Designing a minibinder against a YchJ-like protein

The target is the YchJ-like middle NTF2-like domain-containing protein from Pseudomonadota.

Target sequence: MAEPCICGHKKPFNKCCGRFLTAGLLAKTPEQLMRSRYSAYALGGYGDYLLATWFAATAGPLTAEALSEKTVDWVRLEVLSSEQTDDKATIAFNAFYREPDHSVLQRMHEISVFQRTAGRWLYVGGEVSAPIV

Starting binder sequence: SFSRFLLLEFISRLSYRLYELANSPLVKSKQDAAAVASFKDEAVKLYKKYIDNSDKFLEELREFLERVKKKASPEVAEELQKILEDTIKYYQ

The two are predicted to dock like this:
Amino acid sequence: MAEPCICGHKKPFNKCCGRFLTAGLLAKTPEQLMRSRYSAYALGGYGDYLLATWFAATAGPLTAEALSEKTVDWVRLEVLSSEQTDDKATIAFNAFYREPDHSVLQRMHEISVFQRTAGRWLYVGGEVSAPIV
Amino acid sequence: SFSRFLLLEFISRLSYRLYELANSPLVKSKQDAAAVASFKDEAVKLYKKYIDNSDKFLEELREFLERVKKKASPEVAEELQKILEDTIKYYQ
């Protein structure tokens, strides 16, 4: 029985995020792009993919080498909502992770912004929020 | 201090917010555009210089911001300060 994709979809990796990460297809929706970028971070070694799918003006000082490093253990992705108007989209999600020593499970909440440029979806940036106390 | 992961998220978030500011109606003059650009460029330089010392990174970035604010309009200076403070607060 094939294991589900690490992004949380029920499809196996090679029929889900692997299409974009290893088979070279372009993501056709912002959610496909967001899930593939999560998988890239979770697997490590896909810094070139992360940069190629990042809107250049907002990528900052990031390098493929830095982006390829697994800095935390990504445990689970929860997509909360997705909205698209023309060539712009937002996706809200929770991503759960642990720092390297397998300590307390942490939650990152982000509203990611995407833009379609020349037929390609690109990650632009996102708002993250602190846990509400 | 920030872990390397959190510092990476910090600089990514800061870069996005500065991009939004630079393209907002608030930035009207070439002087304000240059101020925002110089702050972004310095944040990048400081990140590379202090990737393993987030306390020093933040100290130097705050000091540079005070110099940038003297060159920006009051509205842009206030927004730059708010952007930095909000970003620091989220990751503290």

All structures and binding effects here are computed rather than measured, so they may be mistaken.

Problem 1. The starting binder is the first reference. Its L8, in helix 1, rests against target L62, and its Y90, in helix 4, against target V128. What do the mutations L8R and Y90A do?

Solution. The pair ranks far better and becomes the reference. R8 keeps the L62 contact and hydrogen-bonds to the backbone of target A66, while A90 only grazes V128. Binder R17 gains a salt bridge with target E127. The added polar bonds and reduced bulk may both help.

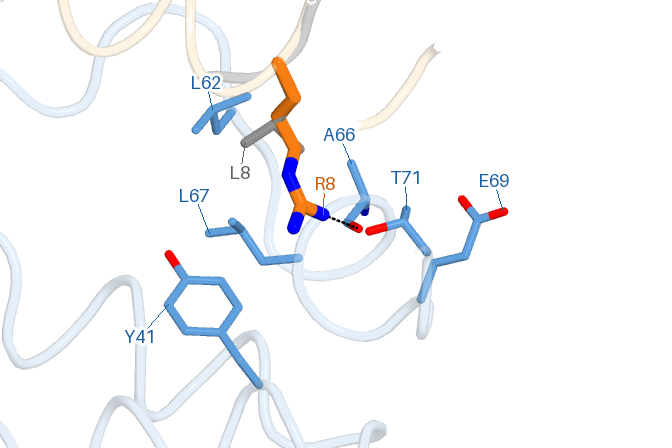
L8R near target L62 and A66, with the old side chain gray, the new one orange and target residues blue. Dashes in these pictures mark polar contacts in a single prediction; the description keeps to bonds found in a majority of the models.

Problem 2. In helix 1, binder R4 hardly reaches target E69, and I11 lies against target P61. How do R4K and I11F fare?

Solution. The variant ranks about the same, so the reference stays. K4 forms a salt bridge with E69, and F11 still meets P61. Binder Y16 and K48 also gain contacts, yet the additions bring no clear advantage.

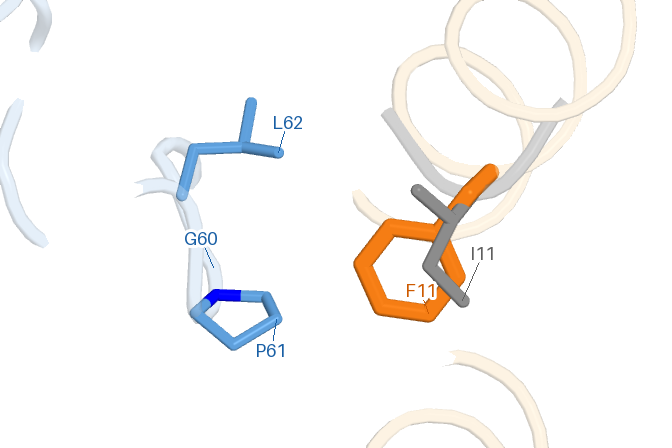
I11F beside target G60, P61 and L62.

Problem 3. Binder F5, in helix 1, nestles among target T71, V72, W74 and Y97, while Y91, in helix 4, skims target V128. What follows from F5K with Y91F?

Solution. This round ranks far worse and is discarded. The binder cannot be placed reliably, leaving no new contacts to interpret. A plausible cause is lysine's charge entering a largely hydrophobic patch.

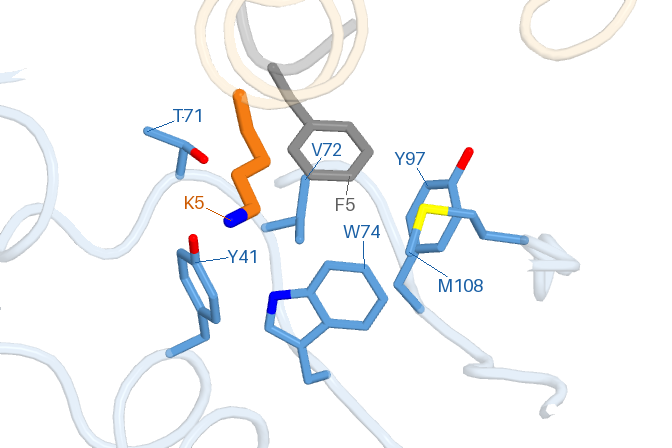
F5K with target T71, V72, W74 and Y97.

Problem 4. Along helix 1, binder L6 brushes target Y97 and E99, and Y16 covers target strand residues V124, G125 and E127. What is expected of L6S and Y16E?

Solution. They are predicted to destabilize the complex greatly and are dropped. No dependable binding arrangement emerges. Glutamate probably replaces the flat ring poorly and may repel E127, though L6S could also contribute.

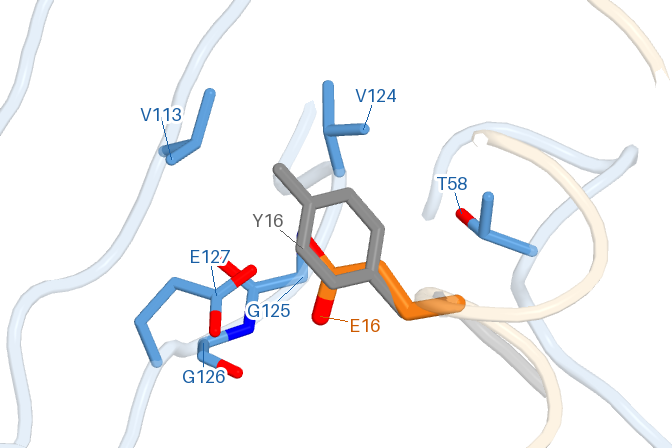
Y16E, laid onto the earlier design's pose, near target V124, G125 and E127.

Problem 5. Binder E9, in helix 1, sits near the similarly charged target E110, and Y91 makes only glancing contact with target V128. How do E9L and Y91M compare with the reference?

Solution. They rank far better, and both carry forward. L9 settles against target M108 and V128, M91 also engages V128, and binder A90 meets target S129. Trading charge repulsion for hydrophobic contact likely helps, even though binder E20 now lies near the acidic target E127.

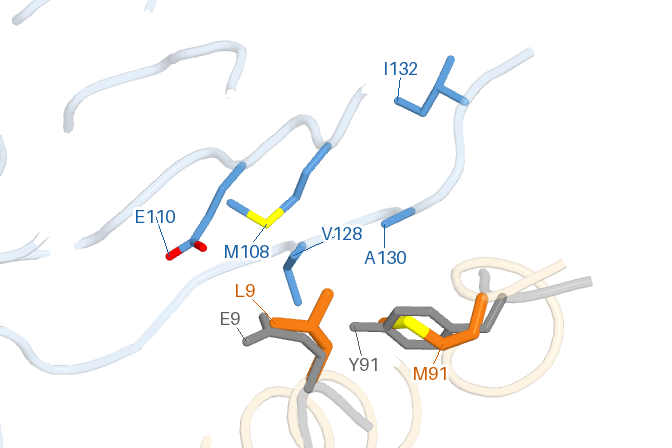
E9L and Y91M around target M108, E110 and V128.

Problem 6. Binder L9 contacts target M108 and V128, Y16 spans target V124 to G126, and Y47, in helix 2, meets target P61 and L62. What happens with L9I, Y16H and Y47I?

Solution. The trio ranks far worse and is set aside. The binder shifts: I9 loses M108, I47 loses L62, and H16 exchanges G126 for target V113. The salt bridge from binder R17 to target E127 also disappears. Altered side-chain shapes may spoil the fit, but no single mutation can be blamed.

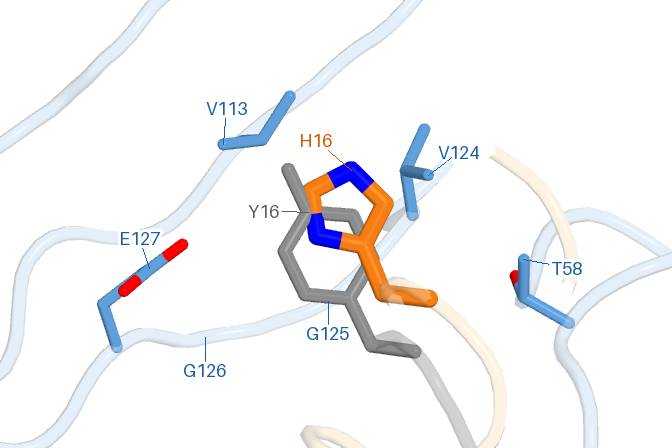
Y16H beside target V113, V124, G125 and G126.

Problem 7. Binder F5 touches target T71, V72, W74, Y97 and E99. S15, in helix 1, grazes target T58, G60 and P61, and V44, in helix 2, leans on P61. Where do F5I, S15H and V44Y rank?

Solution. They rank worse, leaving the reference in place. I5 loses W74 and E99, while H15 meets T58 and Y44 meets G60 and P61. Binder R8, I11 and R13 also lose contacts. Isoleucine, branched close to the backbone, may reach W74 poorly, or the larger residues may crowd the target loop.

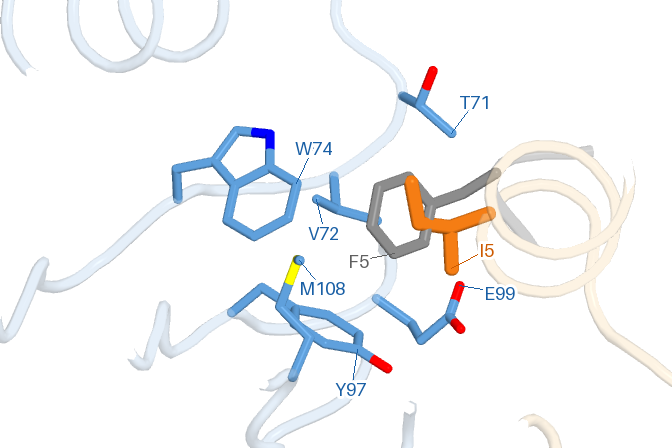
F5I among target T71, V72, W74 and Y97.

Problem 8. Binder F5 and V44 have those same partners, and M91 lies against target V128. What is the effect of F5L, V44D and M91F?

Solution. This combination is predicted to stabilize the complex and becomes the reference. L5 retains target V72, W74 and Y97, D44 stays on target P61, and F91 spreads across target V128, S129 and A130. Binder R4 gains a salt bridge with target E69, and binder K48 reaches P61. The broader contact of F91 may help while leucine preserves the hydrophobic fit. Its presence here also points toward F5K as the trouble in round 3.

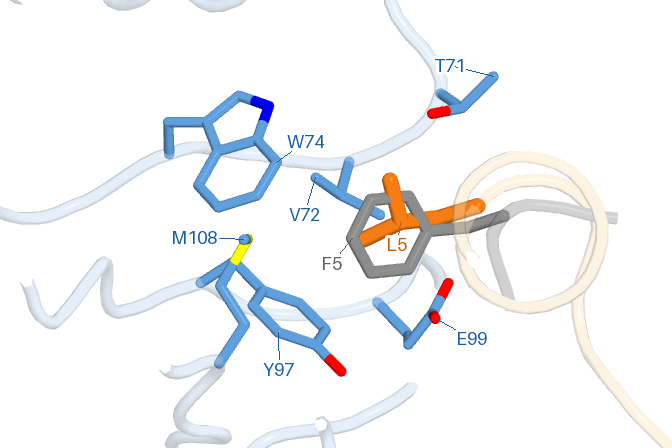
F5L facing target V72, W74 and Y97.

Problem 9. Binder R4 pairs with target E69, D44 touches target P61, and E78, in helix 4, has no lasting target contact. What do R4K, D44N and E78K change?

Solution. The ranking is essentially unchanged, and none is kept. K4 preserves the salt bridge and adds target T71, N44 remains on P61, and K78 finds no steady partner. Either positive side chain seems adequate at position 4.

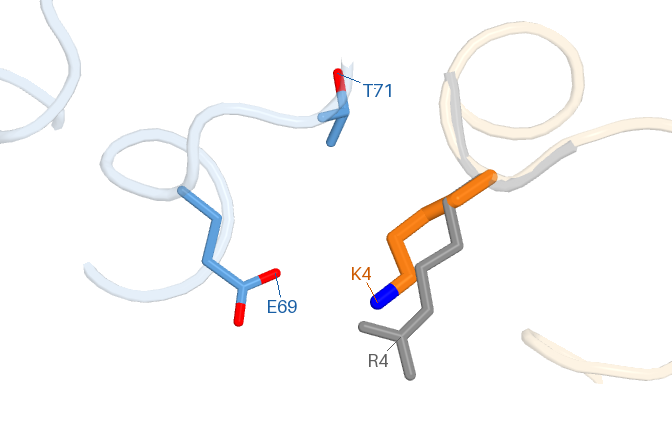
R4K next to target E69 and T71.

Problem 10. Binder L5 sits against target V72, W74 and Y97. A90 touches target S129 and shares a backbone hydrogen bond with target A130. How do L5R and A90V perform?

Solution. They rank far worse and are rejected. R5 forms a salt bridge with target E99 and a hydrogen bond to the backbone of target V133, but leaves W74 and Y97. V90 merely brushes target V128, without the A130 bond. The new polar contacts apparently cannot repay these losses.

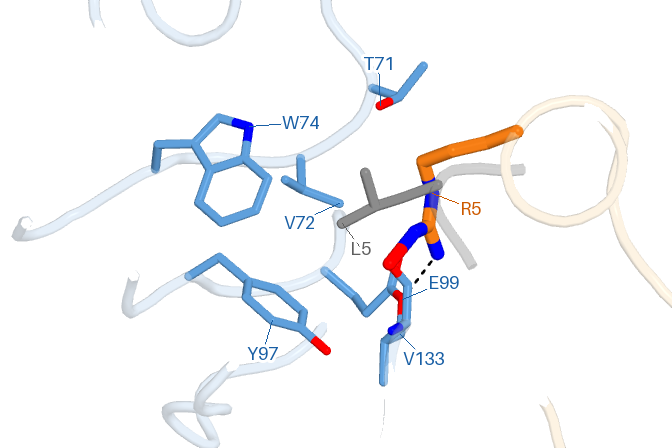
L5R with target W74, Y97, E99 and V133.

Problem 11. Binder L5 occupies the same patch, and F91 covers target V128 to A130. R13, in helix 1, forms a salt bridge with target E127 and both touches V128 and hydrogen-bonds to its backbone. What comes of L5E, R13V and F91Y?

Solution. The set is predicted to destabilize the complex severely, so the reference stands. E5 hydrogen-bonds to target T71 but loses target Y97 and lies near the acidic target E99. V13 touches target G126 and E127 without arginine's polar bonds, and Y91 keeps only V128. Repulsion and lost contacts probably combine.

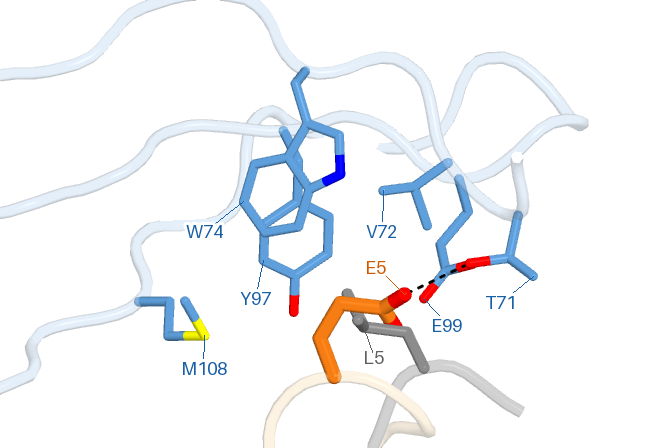
L5E near target T71, W74 and E99.

Problem 12. Binder L9 rests on target M108 and V128, while the terminal Q92 lightly touches target P131 and I132. What results from L9Y and Q92L?

Solution. The variant ranks far worse and is not retained. Y9 keeps both partners and adds target W74, and L92 only skims I132. However, binder L6, R13 and F91 each lose contact, suggesting that the larger ring displaces other parts of the interface.

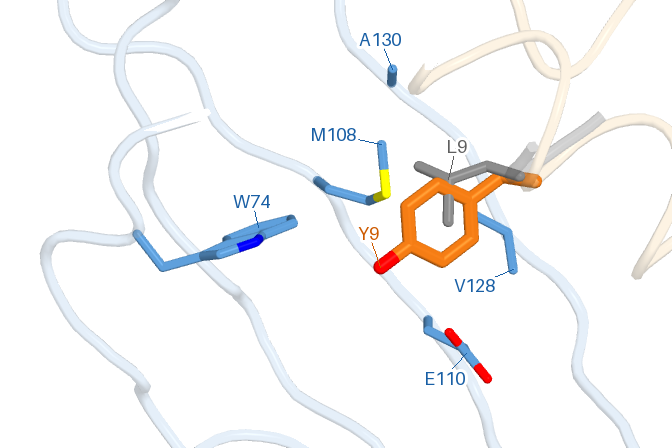
L9Y among target W74, M108 and V128.

Problem 13. In helix 1, binder R17 forms a salt bridge with target E127, and Y19 lies against target loop residues F55, A57 and T58. How do R17K and Y19F rank?

Solution. They come out about level with the reference, which is kept. K17 maintains the salt bridge, and F19 has the same partners as tyrosine. The positive charge and the ring seem sufficient, with little role for the hydroxyl.

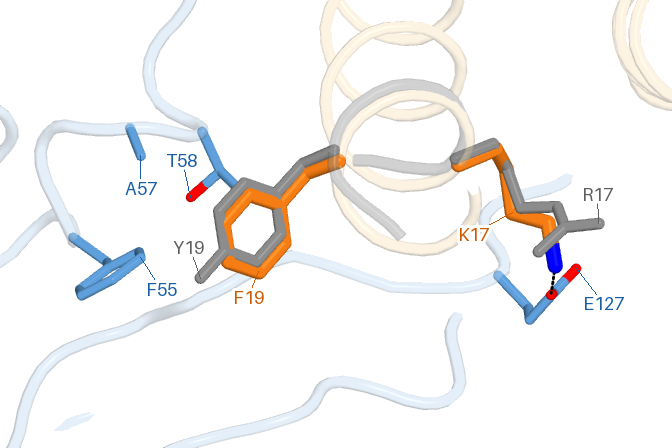
Y19F and R17K with target F55, A57, T58 and E127.

Problem 14. Binder L5 contacts target V72, W74 and Y97, and Q92 just reaches target P131 and I132. What is predicted for L5K with Q92Y?

Solution. This round ranks far worse, and neither mutation stays. K5 keeps V72 and W74 but loses Y97, while Y92 has no persistent partner. Binder S3 also loses its hydrogen bond to target E99. Charge at position 5 is again the likely problem, although it never changes alone.

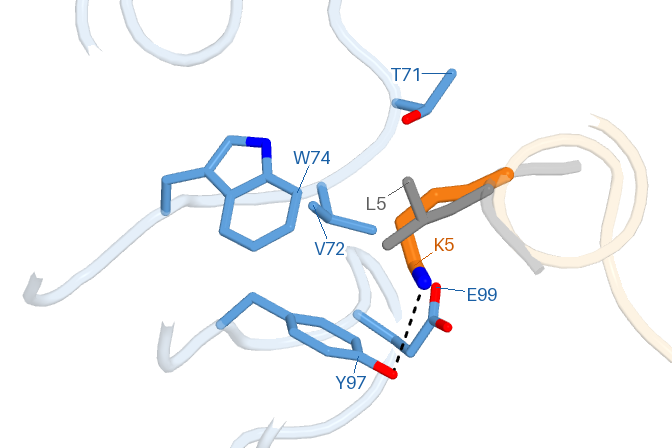
L5K beside target V72, W74 and Y97.

Problem 15. Binder I11 meets target P61, R13 bonds to target E127 and V128, and F91 spans target V128 to A130. What do I11M, R13A and F91I do?

Solution. Together they rank worse and are left behind. M11 makes no stable contact, A13 scarcely reaches target G126 and V128, and I91 holds only V128. A new hydrogen bond from binder S12 to target Y123 seems too little compensation.

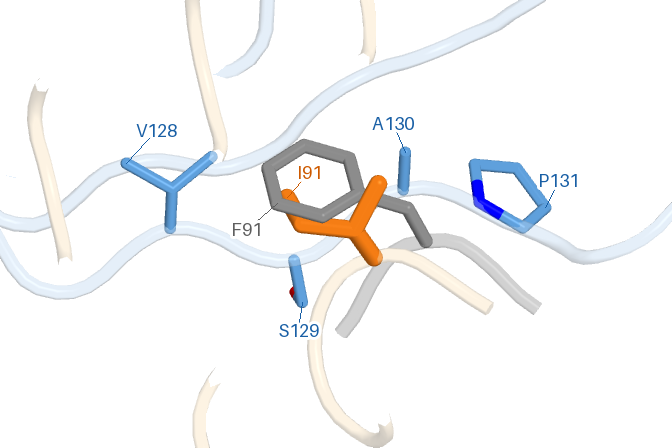
F91I alongside target V128, S129, A130 and P131.

Problem 16. Binder A90 lies against target S129 and bonds backbone to backbone with target A130, while F91 covers both and target V128. How do A90L and F91N affect the complex?

Solution. They are predicted to destabilize it and are not adopted. L90 contacts V128 but loses the backbone bond, N91 has no steady partner, and binder R13 loses its salt bridge with target E127. Bulk at 90 may prevent close approach, while asparagine lacks the ring's hydrophobic surface.

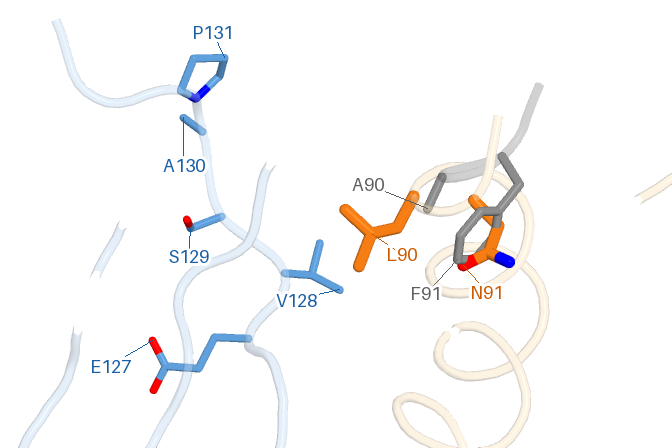
A90L and F91N near target V128, S129 and A130.

The best design overall is the reference from round 8, which differs from the start by F5L, L8R, E9L, V44D, Y90A and Y91F. It ranks far better than the start, and its interface is predicted with confidence.

Final binder sequence: SFSRLLLRLFISRLSYRLYELANSPLVKSKQDAAAVASFKDEADKLYKKYIDNSDKFLEELREFLERVKKKASPEVAEELQKILEDTIKAFQ

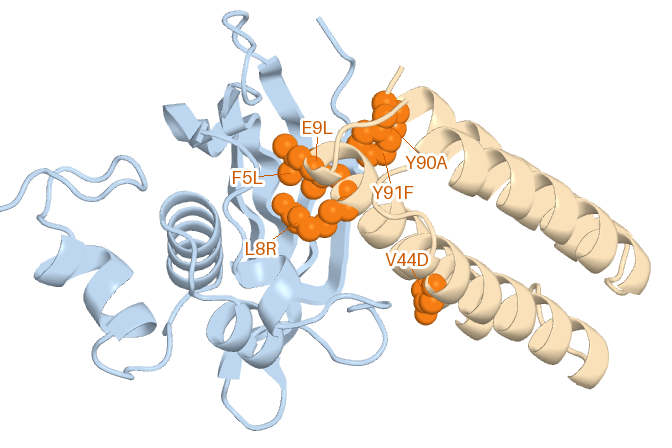
The whole final complex, with the target pale blue, the binder pale orange and side chains that differ from the start as orange spheres.

Because every round combines mutations, preferences at single positions are inferences. The predictions favor an interface carried mainly by binder helix 1, with leucine at 5 against target V72, W74 and Y97, and leucine at 9 against target M108 and V128. Phenylalanine is also accommodated at 5. They favor tyrosine at 16 over the target strand from V124 to G126, and an aromatic ring at 19 near target F55. Arginine suits 8 and 13, and either arginine or lysine serves at 4 and 17, facing target E69 and E127 respectively.

In helix 2, binder Y47 covers target P61 and L62, while position 44 accepts aspartate or asparagine. In helix 4, the predictions favor a small alanine at 90, allowing a backbone bond to target A130, beside phenylalanine at 91. They argue against charge or isoleucine at 5, glutamate, isoleucine or tyrosine at 9, short nonpolar residues at 13, glutamate or histidine at 16, bulk at 90 and a small polar side chain at 91.